# A nanobody on YbeY, one edit at a time

The target is the endoribonuclease YbeY from Candidatus Uhrbacteria, possibly a single domain of it.

Target sequence: MIVFEVNFGTLKGGQRVPRRRIAAVFGATSRILKLSGRRSVSVAFVNTPAMRQLNEAYHGERGVTDVLAFPSDALSGRDGYLGEIVLHYSRAKQQAQARGVSVRRELDLLLVHGLLHLLGYDHDTDTKRARMFRLQDRILNL

Starting binder, a nanobody (VHH) numbered sequentially along the chain: DVQLQESGGGLVQAGGSLRLSCAASGSSGRIAYGGWWRQAPGKEREFVARIIGDILTRLADSVKGRFTISIDSAENTLALQMNRLKPEDTAVYYCFAWFGREYWGQGTQVTVSS

Co-folded model of the target and the binder:
Amino acid sequence: MIVFEVNFGTLKGGQRVPRRRIAAVFGATSRILKLSGRRSVSVAFVNTPAMRQLNEAYHGERGVTDVLAFPSDALSGRDGYLGEIVLHYSRAKQQAQARGVSVRRELDLLLVHGLLHLLGYDHDTDTKRARMFRLQDRILNL
Amino acid sequence: DVQLQESGGGLVQAGGSLRLSCAASGSSGRIAYGGWWRQAPGKEREFVARIIGDILTRLADSVKGRFTISIDSAENTLALQMNRLKPEDTAVYYCFAWFGREYWGQGTQVTVSS
């Protein structure tokens, strides 16, 4: 079971992913990966300046990205806290348009992607990338 | 190379307050992600607080309502305001911050007398 908090920052009404949708996406991830025990995650939507700062701190690169995942350190993970998923709505919207999908669907993908990173999955090789994308598709029933 | 230095520890009576500060040197970046852990004598390190971009904060249940974590952008420091201190808050407090990887300070002693 994955519980979560969400901070929508300055997002308004229609930009906010329903809490039930986030719960459904995280629930599907937990079921497919057969996760045991209680896990928790924090989700935040940030503006461009905040994402730039976080991306520079995380990757050492300038600019903005669509999602960052900040895993809990080894000791804080003992209580089931996985870490933080931070999203940038405007970048996700831009990517959704480029991919020909709804913003809602793109945000679902980014939430799953961030959660898989917090769970220790990565995509630093072509083989791992393909495996991770197949897993994301299963979770999102695509 | 990044170095983190804690300050603001000391001896305080129960019910009192302290403010810990953590400064980064040797980095070209600003603190955007960090936190505090503590270790009491004879115990394992325990989580106290973490902050992401001055937006997302998480506090351990034992300190909720008493402690506040923040980032001072002007000074590029990570702060922990500790109010209504109890003897069980006695520990060495370690800051951490992320600059491509996790960095840790050497710790500062907080002692709360009854």

Every complex here is a computed model, and every binding outcome is a prediction drawn from such models, not a laboratory measurement.

## 1. I55M

Begin in CDR2 of the binder, where the backbone of Ile55 hydrogen-bonds to the target's Asn7 and its side chain packs against the target's Val46. The edit is I55M, exchanging a branched hydrophobic side chain for a longer, more flexible one. Compared with the reference, here the starting design, has the I55M version improved predicted binding?

Prediction: No, binding is predicted to decline. The model gives no reliable placement for Met55, so there are no new contacts to read. Both residues are hydrophobic, so polarity doesn't explain the loss, and the cause stays open. The starting design remains the reference.

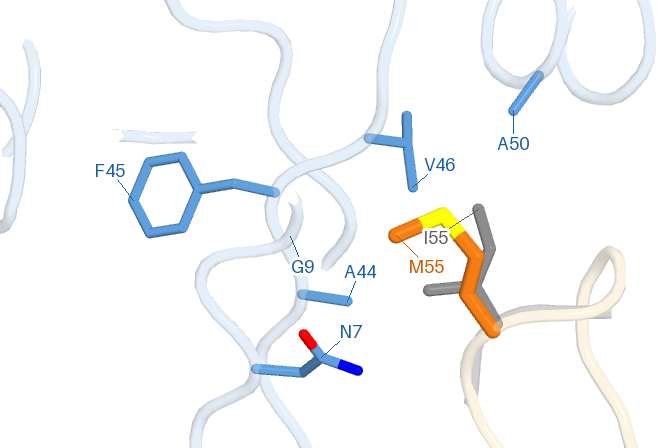
Close-up of I55M near the target's Asn7 and Val46, with the old side chain gray, the new one orange and the target's residues blue. Throughout, dashed lines are the polar contacts of just the one model drawn; some don't hold up in repeat predictions, and the text doesn't count them.

## 2. Y33F

Now CDR1. The binder's Tyr33 packs on the target's Phe70, and its side chain hydrogen-bonds to the backbone of the target's Pro71. The edit Y33F keeps the ring and removes the hydroxyl. Does that weaken predicted binding?

Prediction: No, it is predicted to strengthen it. Phe33 gives up the hydrogen bond but now packs on both Tyr58 and Phe70 of the target. A likely reading is that a purely hydrophobic ring suits these two aromatic neighbors better than one carrying a polar group. Y33F is carried forward into the reference.

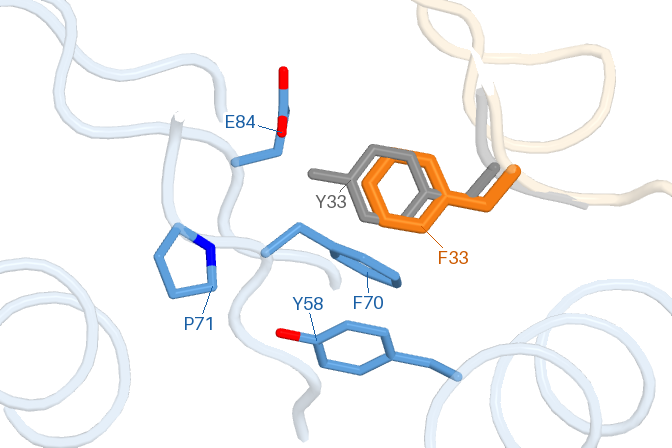
Close-up of Y33F beside the target's Tyr58, Phe70 and Pro71.

## 3. I52F

Ile52, in CDR2 of the binder, packs on three target residues: Leu54, Phe70 and Glu84. The edit I52F puts a larger, aromatic side chain in its place. With so much hydrophobic surface nearby, should we expect I52F to boost predicted binding?

Prediction: No, expect a steep decline. The model can't settle on a dependable position for Phe52, so its contacts are unknown. Perhaps the ring is simply too large for the space that isoleucine occupies, though that is an inference from size alone. The reference is unchanged.

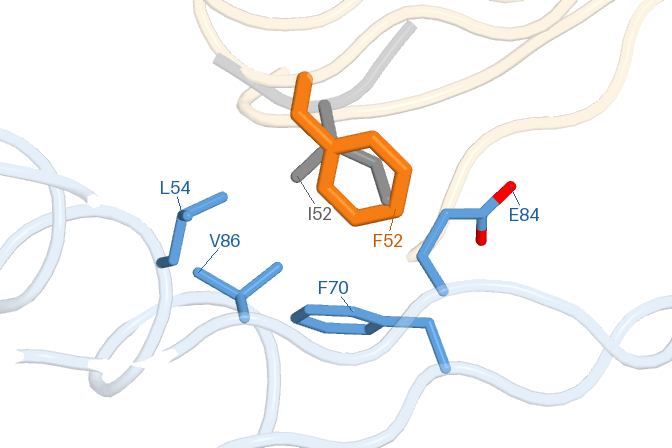
Close-up of I52F near the target's Leu54, Phe70 and Glu84.

## 4. L56Y

Leu56, also in CDR2, packs on Ser42, Ala44 and Glu84 of the target. The edit L56Y brings in a bigger side chain, with an aromatic ring and a hydroxyl. When we set it against the reference, is predicted binding any better?

Prediction: No, it is predicted to be much worse. Tyr56 has no trustworthy placement in the model. Two of leucine's three partners, Ser42 and Ala44, are small residues that a compact hydrophobic side chain can cover. Tyrosine's extra bulk may not be accommodated there. The reference stays put.

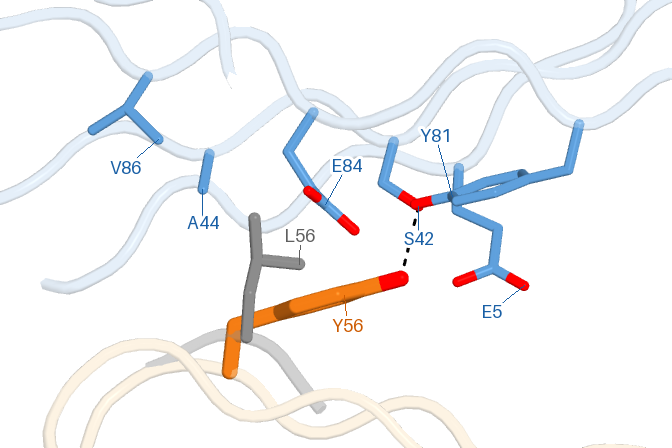
Close-up of L56Y near the target's Ser42, Ala44 and Glu84.

## 5. R50G

The binder's Arg50, in CDR2, does two jobs in the current reference. Its side chain hydrogen-bonds to the backbone of the target's Phe70, and its positive charge forms a salt bridge with the target's Glu84. The edit R50G removes the side chain altogether. Does this weaken predicted binding?

Prediction: Yes, and by a large margin. The model offers no confident position around Gly50. Glycine can supply neither the charge nor the side-chain hydrogen bond, so Glu84 probably loses its partner. The edit is dropped.

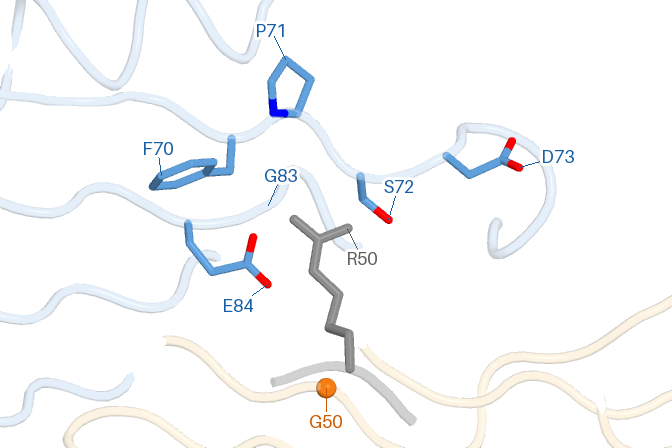
Close-up of R50G near the target's Phe70 and Glu84.

## 6. R50V

What if position 50 keeps some bulk but no charge? The edit R50V tests that against the same reference, in which Arg50 hydrogen-bonds to the backbone of the target's Phe70 and pairs with Glu84. Should we expect a boost in predicted binding?

Prediction: No, a large decline is expected. Again the new residue has no dependable pose. Valine is hydrophobic and uncharged, so it cannot answer the negative charge of Glu84, which is the likely trouble. The reference keeps its arginine.

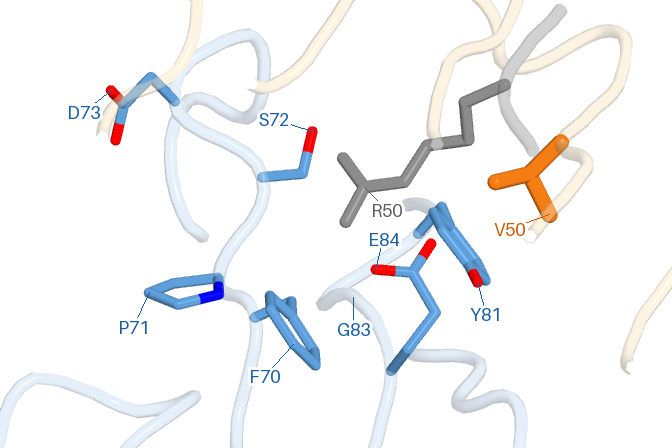
Close-up of R50V near the target's Phe70 and Glu84.

## 7. I55D

Return to position 55, where the binder's Ile55 packs on the target's Val46 in the current reference. The edit I55D replaces that greasy side chain with a smaller, negatively charged one. Could this version improve on the reference's predicted binding?

Prediction: No, binding is predicted to fall sharply. No confident pose emerges for Asp55, so its contacts can't be described. The chemistry still suggests a reason: a charged group is a poor match for hydrophobic Val46. The reference carries on without the edit.

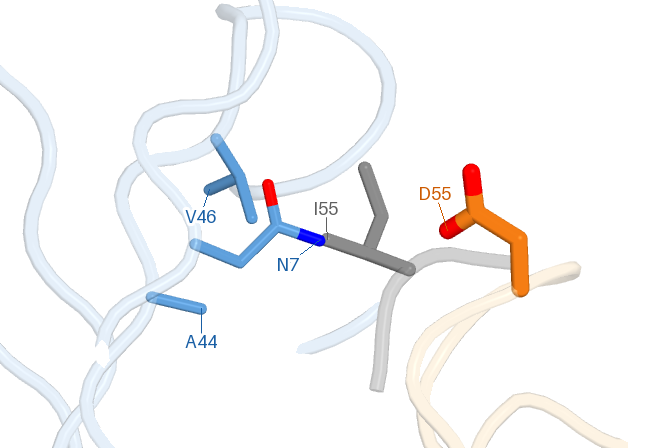
Close-up of I55D, the variant laid onto the earlier design's pose, near the target's Asn7, Ala44 and Val46.

## 8. I55P

The same position takes another edit, I55P. Proline is hydrophobic, like the isoleucine that packs on the target's Val46, but it is smaller and its ring closes back onto the backbone. Does I55P weaken predicted binding?

Prediction: Yes, a clear decline is predicted. Pro55 makes only slight contact with the target's Asn7, and the packing on Val46 is gone. Next door, the binder's Leu56 also loses its contact with Ser42. The smaller side chain probably covers too little of the hydrophobic surface. The reference is kept.

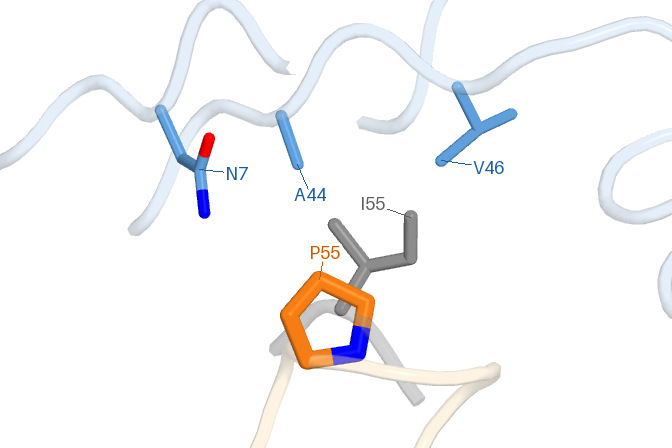
Close-up of I55P near the target's Asn7, Ala44 and Val46.

## 9. A32G

Back in CDR1, the binder's Ala32 packs on the target's Gln53. The edit A32G removes a single methyl group. Should we expect so small a trim to boost predicted binding?

Prediction: No, expect a decline. Gly32 grazes Leu54 and Ala57 of the target and no longer packs on Gln53. Elsewhere the picture is mixed. The binder's Trp37 gains a hydrogen bond to Asp73, and Trp98 gains one to the backbone of Tyr58, but Gly100 loses its backbone-to-backbone hydrogen bond with Ala57. Losing the methyl's packing may contribute. The edit is not kept.

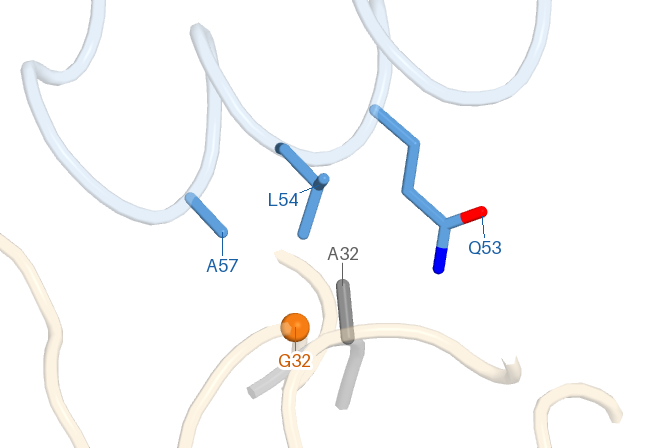
Close-up of A32G near the target's Gln53, Leu54 and Ala57.

## 10. W98Q

In CDR3, the binder's Trp98 packs on the target's Tyr58, one aromatic residue against another. The edit W98Q substitutes a smaller, polar, non-aromatic side chain. Set beside the reference, does this candidate show better predicted binding?

Prediction: No, predicted binding is on a par. Gln98 makes only light contact with Ala57 and Tyr58 of the target. Since so much aromatic surface can go at little predicted cost, Trp98 probably contributes modestly here. With no gain to bank, the reference keeps its tryptophan.

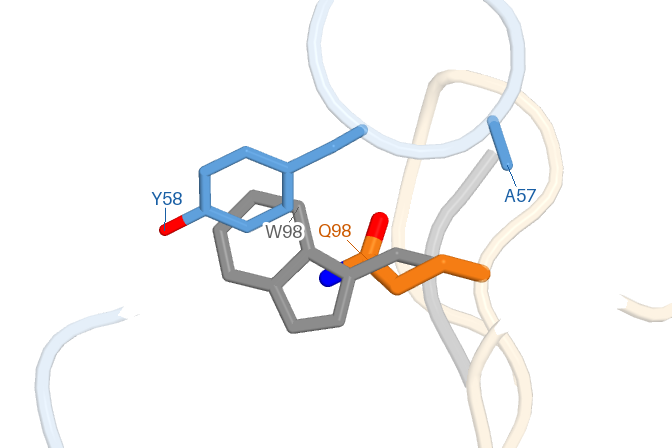
Close-up of W98Q near the target's Ala57 and Tyr58.

## 11. I52H

Position 52 comes up again. The binder's Ile52 still packs on Leu54, Phe70 and Glu84 of the target, and the edit I52H replaces it with a polar ring. Does I52H weaken predicted binding?

Prediction: Yes, heavily. His52 finds no reliable place in the model. Histidine is more polar than isoleucine, which probably makes it a poorer partner for Leu54 and Phe70. The reference is unaltered.

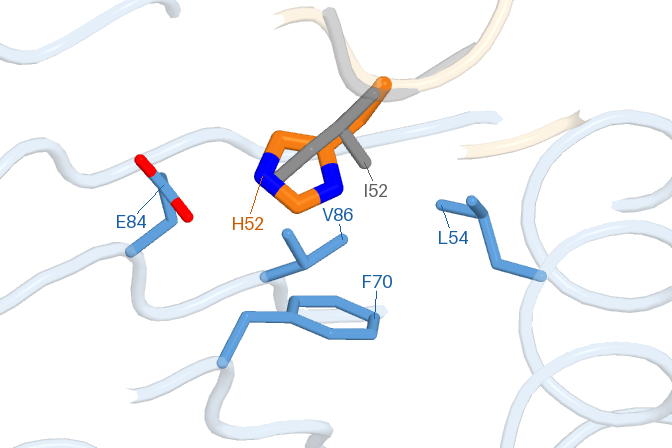
Close-up of I52H near the target's Leu54, Phe70 and Glu84.

## 12. G100A

Gly100, in the binder's CDR3, meets the target through its backbone, which shares a hydrogen bond with the backbone of Ala57. The edit G100A adds one methyl group. Should we expect it to boost predicted binding?

Prediction: Yes, a large boost is expected. Yet Ala100 shows the same backbone-to-backbone hydrogen bond with Ala57 and no new contact. The listed contacts therefore don't explain the gain, and it is better to say so than to invent a cause. G100A joins Y33F in the reference.

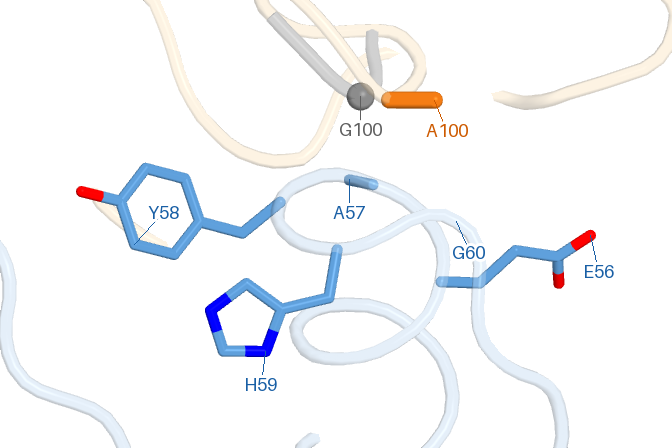
Close-up of G100A near the target's Ala57, Tyr58 and Gly60.

## 13. I52F

The reference has changed, so an earlier edit can be asked about afresh. Ile52 of the binder packs, as before, on the target's Leu54, Phe70 and Glu84, and I52F again offers a larger aromatic ring. Has predicted binding improved over the new reference?

Prediction: No, it is again predicted to drop steeply. This time the pose can be read, and Phe52 packs on the same three target residues. The binder's Trp37 gains packing on Ala74, while Phe47 loses Ser76. These contacts don't account for so large a drop, though the ring's size remains a suspect. The reference holds.

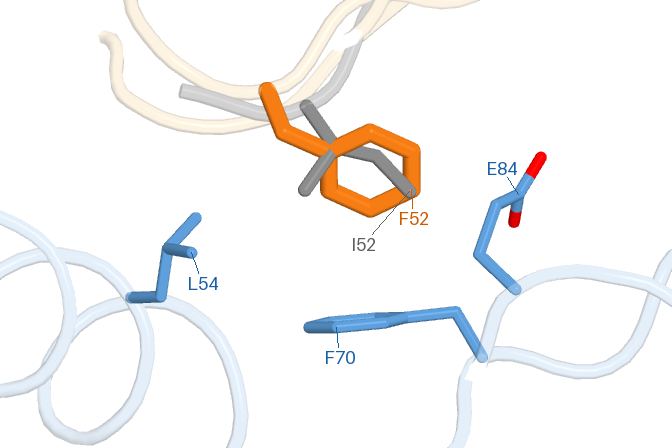
Close-up of I52F near the target's Leu54, Phe70 and Glu84.

## 14. G53L

Gly53, in the binder's CDR2, makes only slight contact with the target's Leu54. The edit G53L puts a sizeable hydrophobic side chain where there was none. Does it weaken predicted binding?

Prediction: No, it is predicted to strengthen it. Leu53 packs on both Ala50 and Leu54 of the target, although the binder's Phe47 gives up its packing on Ser76. The likely benefit is added hydrophobic contact with hydrophobic neighbors. G53L enters the reference alongside Y33F and G100A.

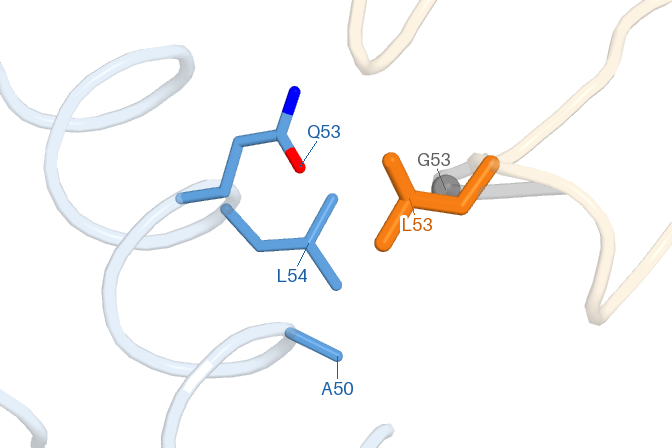
Close-up of G53L near the target's Ala50, Gln53 and Leu54.

## 15. A100V

Position 100 of the binder now holds alanine, whose backbone pairs with that of the target's Ala57. The edit A100V adds further hydrophobic bulk. Should we expect another boost in predicted binding?

Prediction: No, expect little change. Val100 keeps the backbone hydrogen bond and also packs on the target's Gly60. That extra contact seems to earn nothing in the prediction, perhaps because glycine offers so little side-chain surface. Alanine stays in the reference.

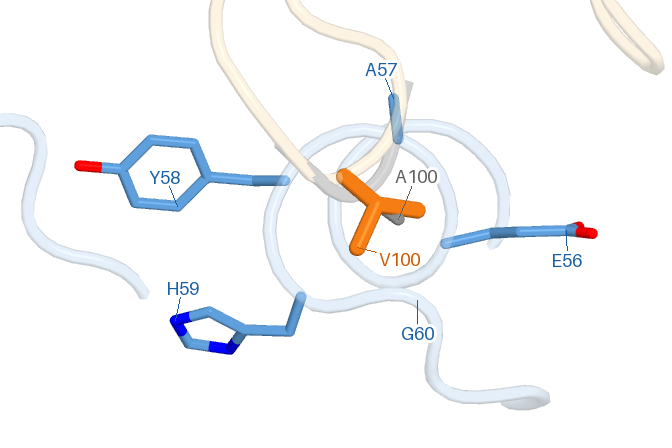
Close-up of A100V near the target's Ala57 and Gly60.

## 16. R50Y

In the present reference, the side chain of the binder's Arg50 hydrogen-bonds to the backbone of the target's Phe70 and Pro71 and forms a salt bridge with Glu84. The edit R50Y offers an aromatic ring with a hydroxyl instead. Is this version predicted to bind better than the reference?

Prediction: No, far worse. Tyr50 does reach Glu84, packing on it and hydrogen-bonding to it, but the salt bridge and both backbone hydrogen bonds are gone. Nearby, the binder's Leu53 gains packing on Gln53 while Leu56 loses Ser42 and Ala44. A neutral hydroxyl is probably a weak stand-in for a positive charge. Arginine remains.

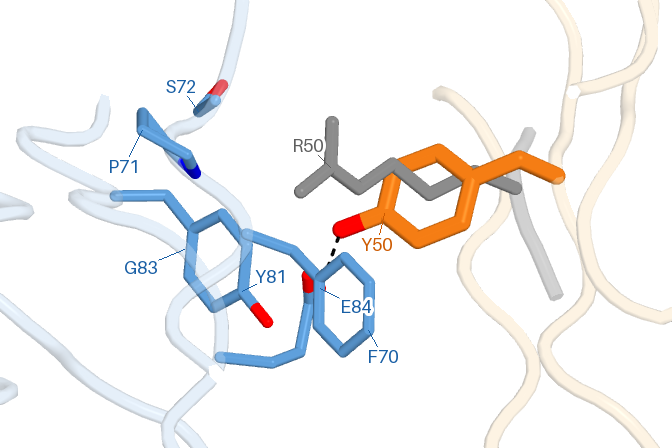
Close-up of R50Y near the target's Phe70, Pro71 and Glu84.

## 17. R101H

Arg101, in the binder's CDR3, only brushes the target's Ala57. The edit R101H gives a smaller side chain with less positive charge. Does it weaken predicted binding?

Prediction: No, predicted binding looks essentially unaffected. His101 has no lasting contact with the target. Since arginine had little hold there to begin with, there was probably little to lose. The reference is not changed.

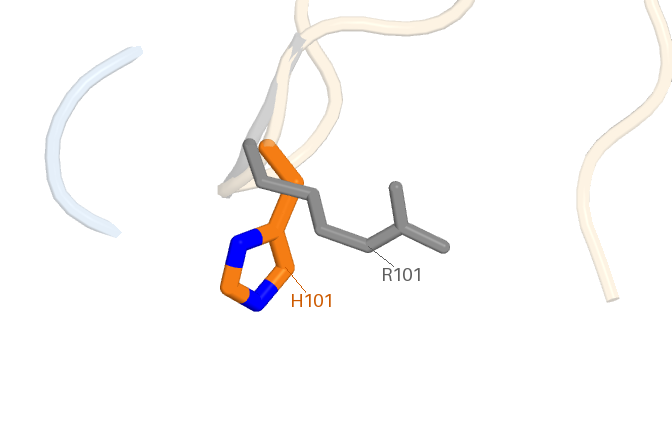
Close-up of R101H, with no target residue close enough to be drawn.

## 18. R58F

Arg58, in the binder's CDR2, forms a salt bridge with the target's Asp79 and packs on Tyr81. The edit R58F swaps its charge for an aromatic ring. Should we expect a boost in predicted binding?

Prediction: No, a large decline is expected. The whole pose shifts, and Phe58 packs instead on Ser42, Ala44 and Glu84. The binder's Arg50 loses its hydrogen bonds to the backbone of Phe70 and Pro71, and Ala32 loses Gln53, while Leu53 and Leu56 pick up Gln53 and Val46. Without a positive charge, nothing at position 58 can pair with Asp79, which likely matters. The edit is set aside.

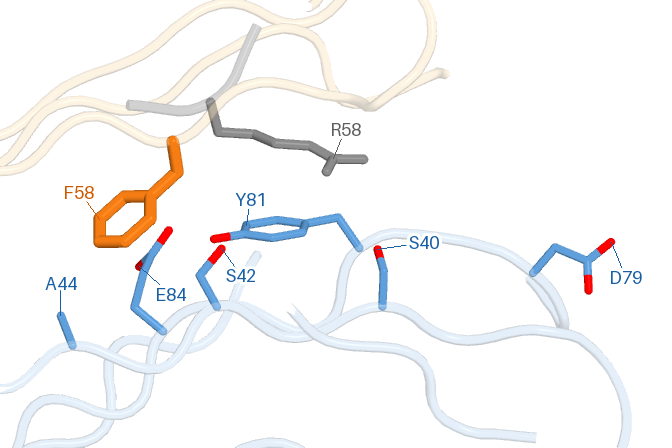
Close-up of R58F near the target's Ser42, Ala44, Asp79 and Tyr81.

## The design that comes out

The best design overall carries Y33F + G100A + G53L, and it is predicted to bind far better than the starting one.

Final binder sequence: DVQLQESGGGLVQAGGSLRLSCAASGSSGRIAFGGWWRQAPGKEREFVARIILDILTRLADSVKGRFTISIDSAENTLALQMNRLKPEDTAVYYCFAWFAREYWGQGTQVTVSS

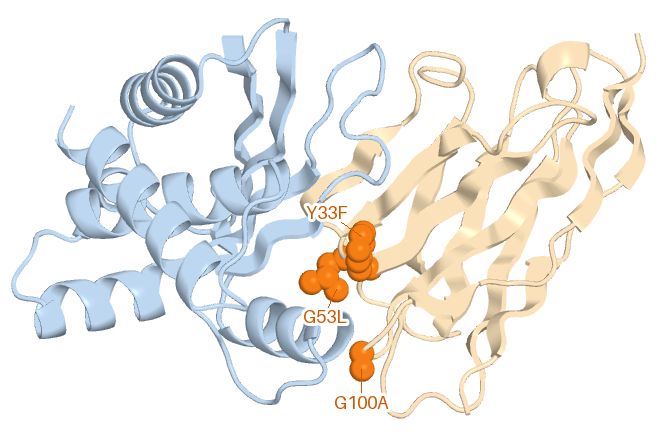
The whole final complex, with the target pale blue, the binder pale orange and the side chains that differ from the start shown as orange spheres.

## What this target wants from a binder

What do the predictions favor? First, positive charge in two places. Arg50 faces Glu84 and Arg58 faces Asp79, and every replacement tried at either position is predicted to cost a great deal, even a tyrosine that still hydrogen-bonds to Glu84.

Second, fitted hydrophobic side chains. Position 52 favors isoleucine against Leu54 and Phe70, with phenylalanine and histidine both predicted far worse. Position 55 favors isoleucine beside Val46: charge looks worst, and proline and even methionine fall short, the latter for no clear reason. Position 56 favors leucine over tyrosine beside Ser42 and Ala44. At position 53, leucine is favored over glycine, reaching Ala50 and Leu54. At position 33, a plain phenylalanine ring is favored against Tyr58 and Phe70.

Third, small residues near the helix that carries Gln53 and Ala57. Alanine is favored over glycine at positions 32 and 100, and valine at 100 adds nothing further. The gain at 100 remains unexplained by contacts.

Positions 98 and 101 look tolerant of the single change tried at each, so they may be places to vary for other reasons. One feature is untested: the binder's Glu102 sits near the target's Asp73, and two like charges are generally unfavorable.

What to avoid, then, is losing either arginine, putting charge beside Val46, or assuming that a larger ring or an extra contact must help. Phe52 keeps all three of isoleucine's partners and is still predicted to do far worse.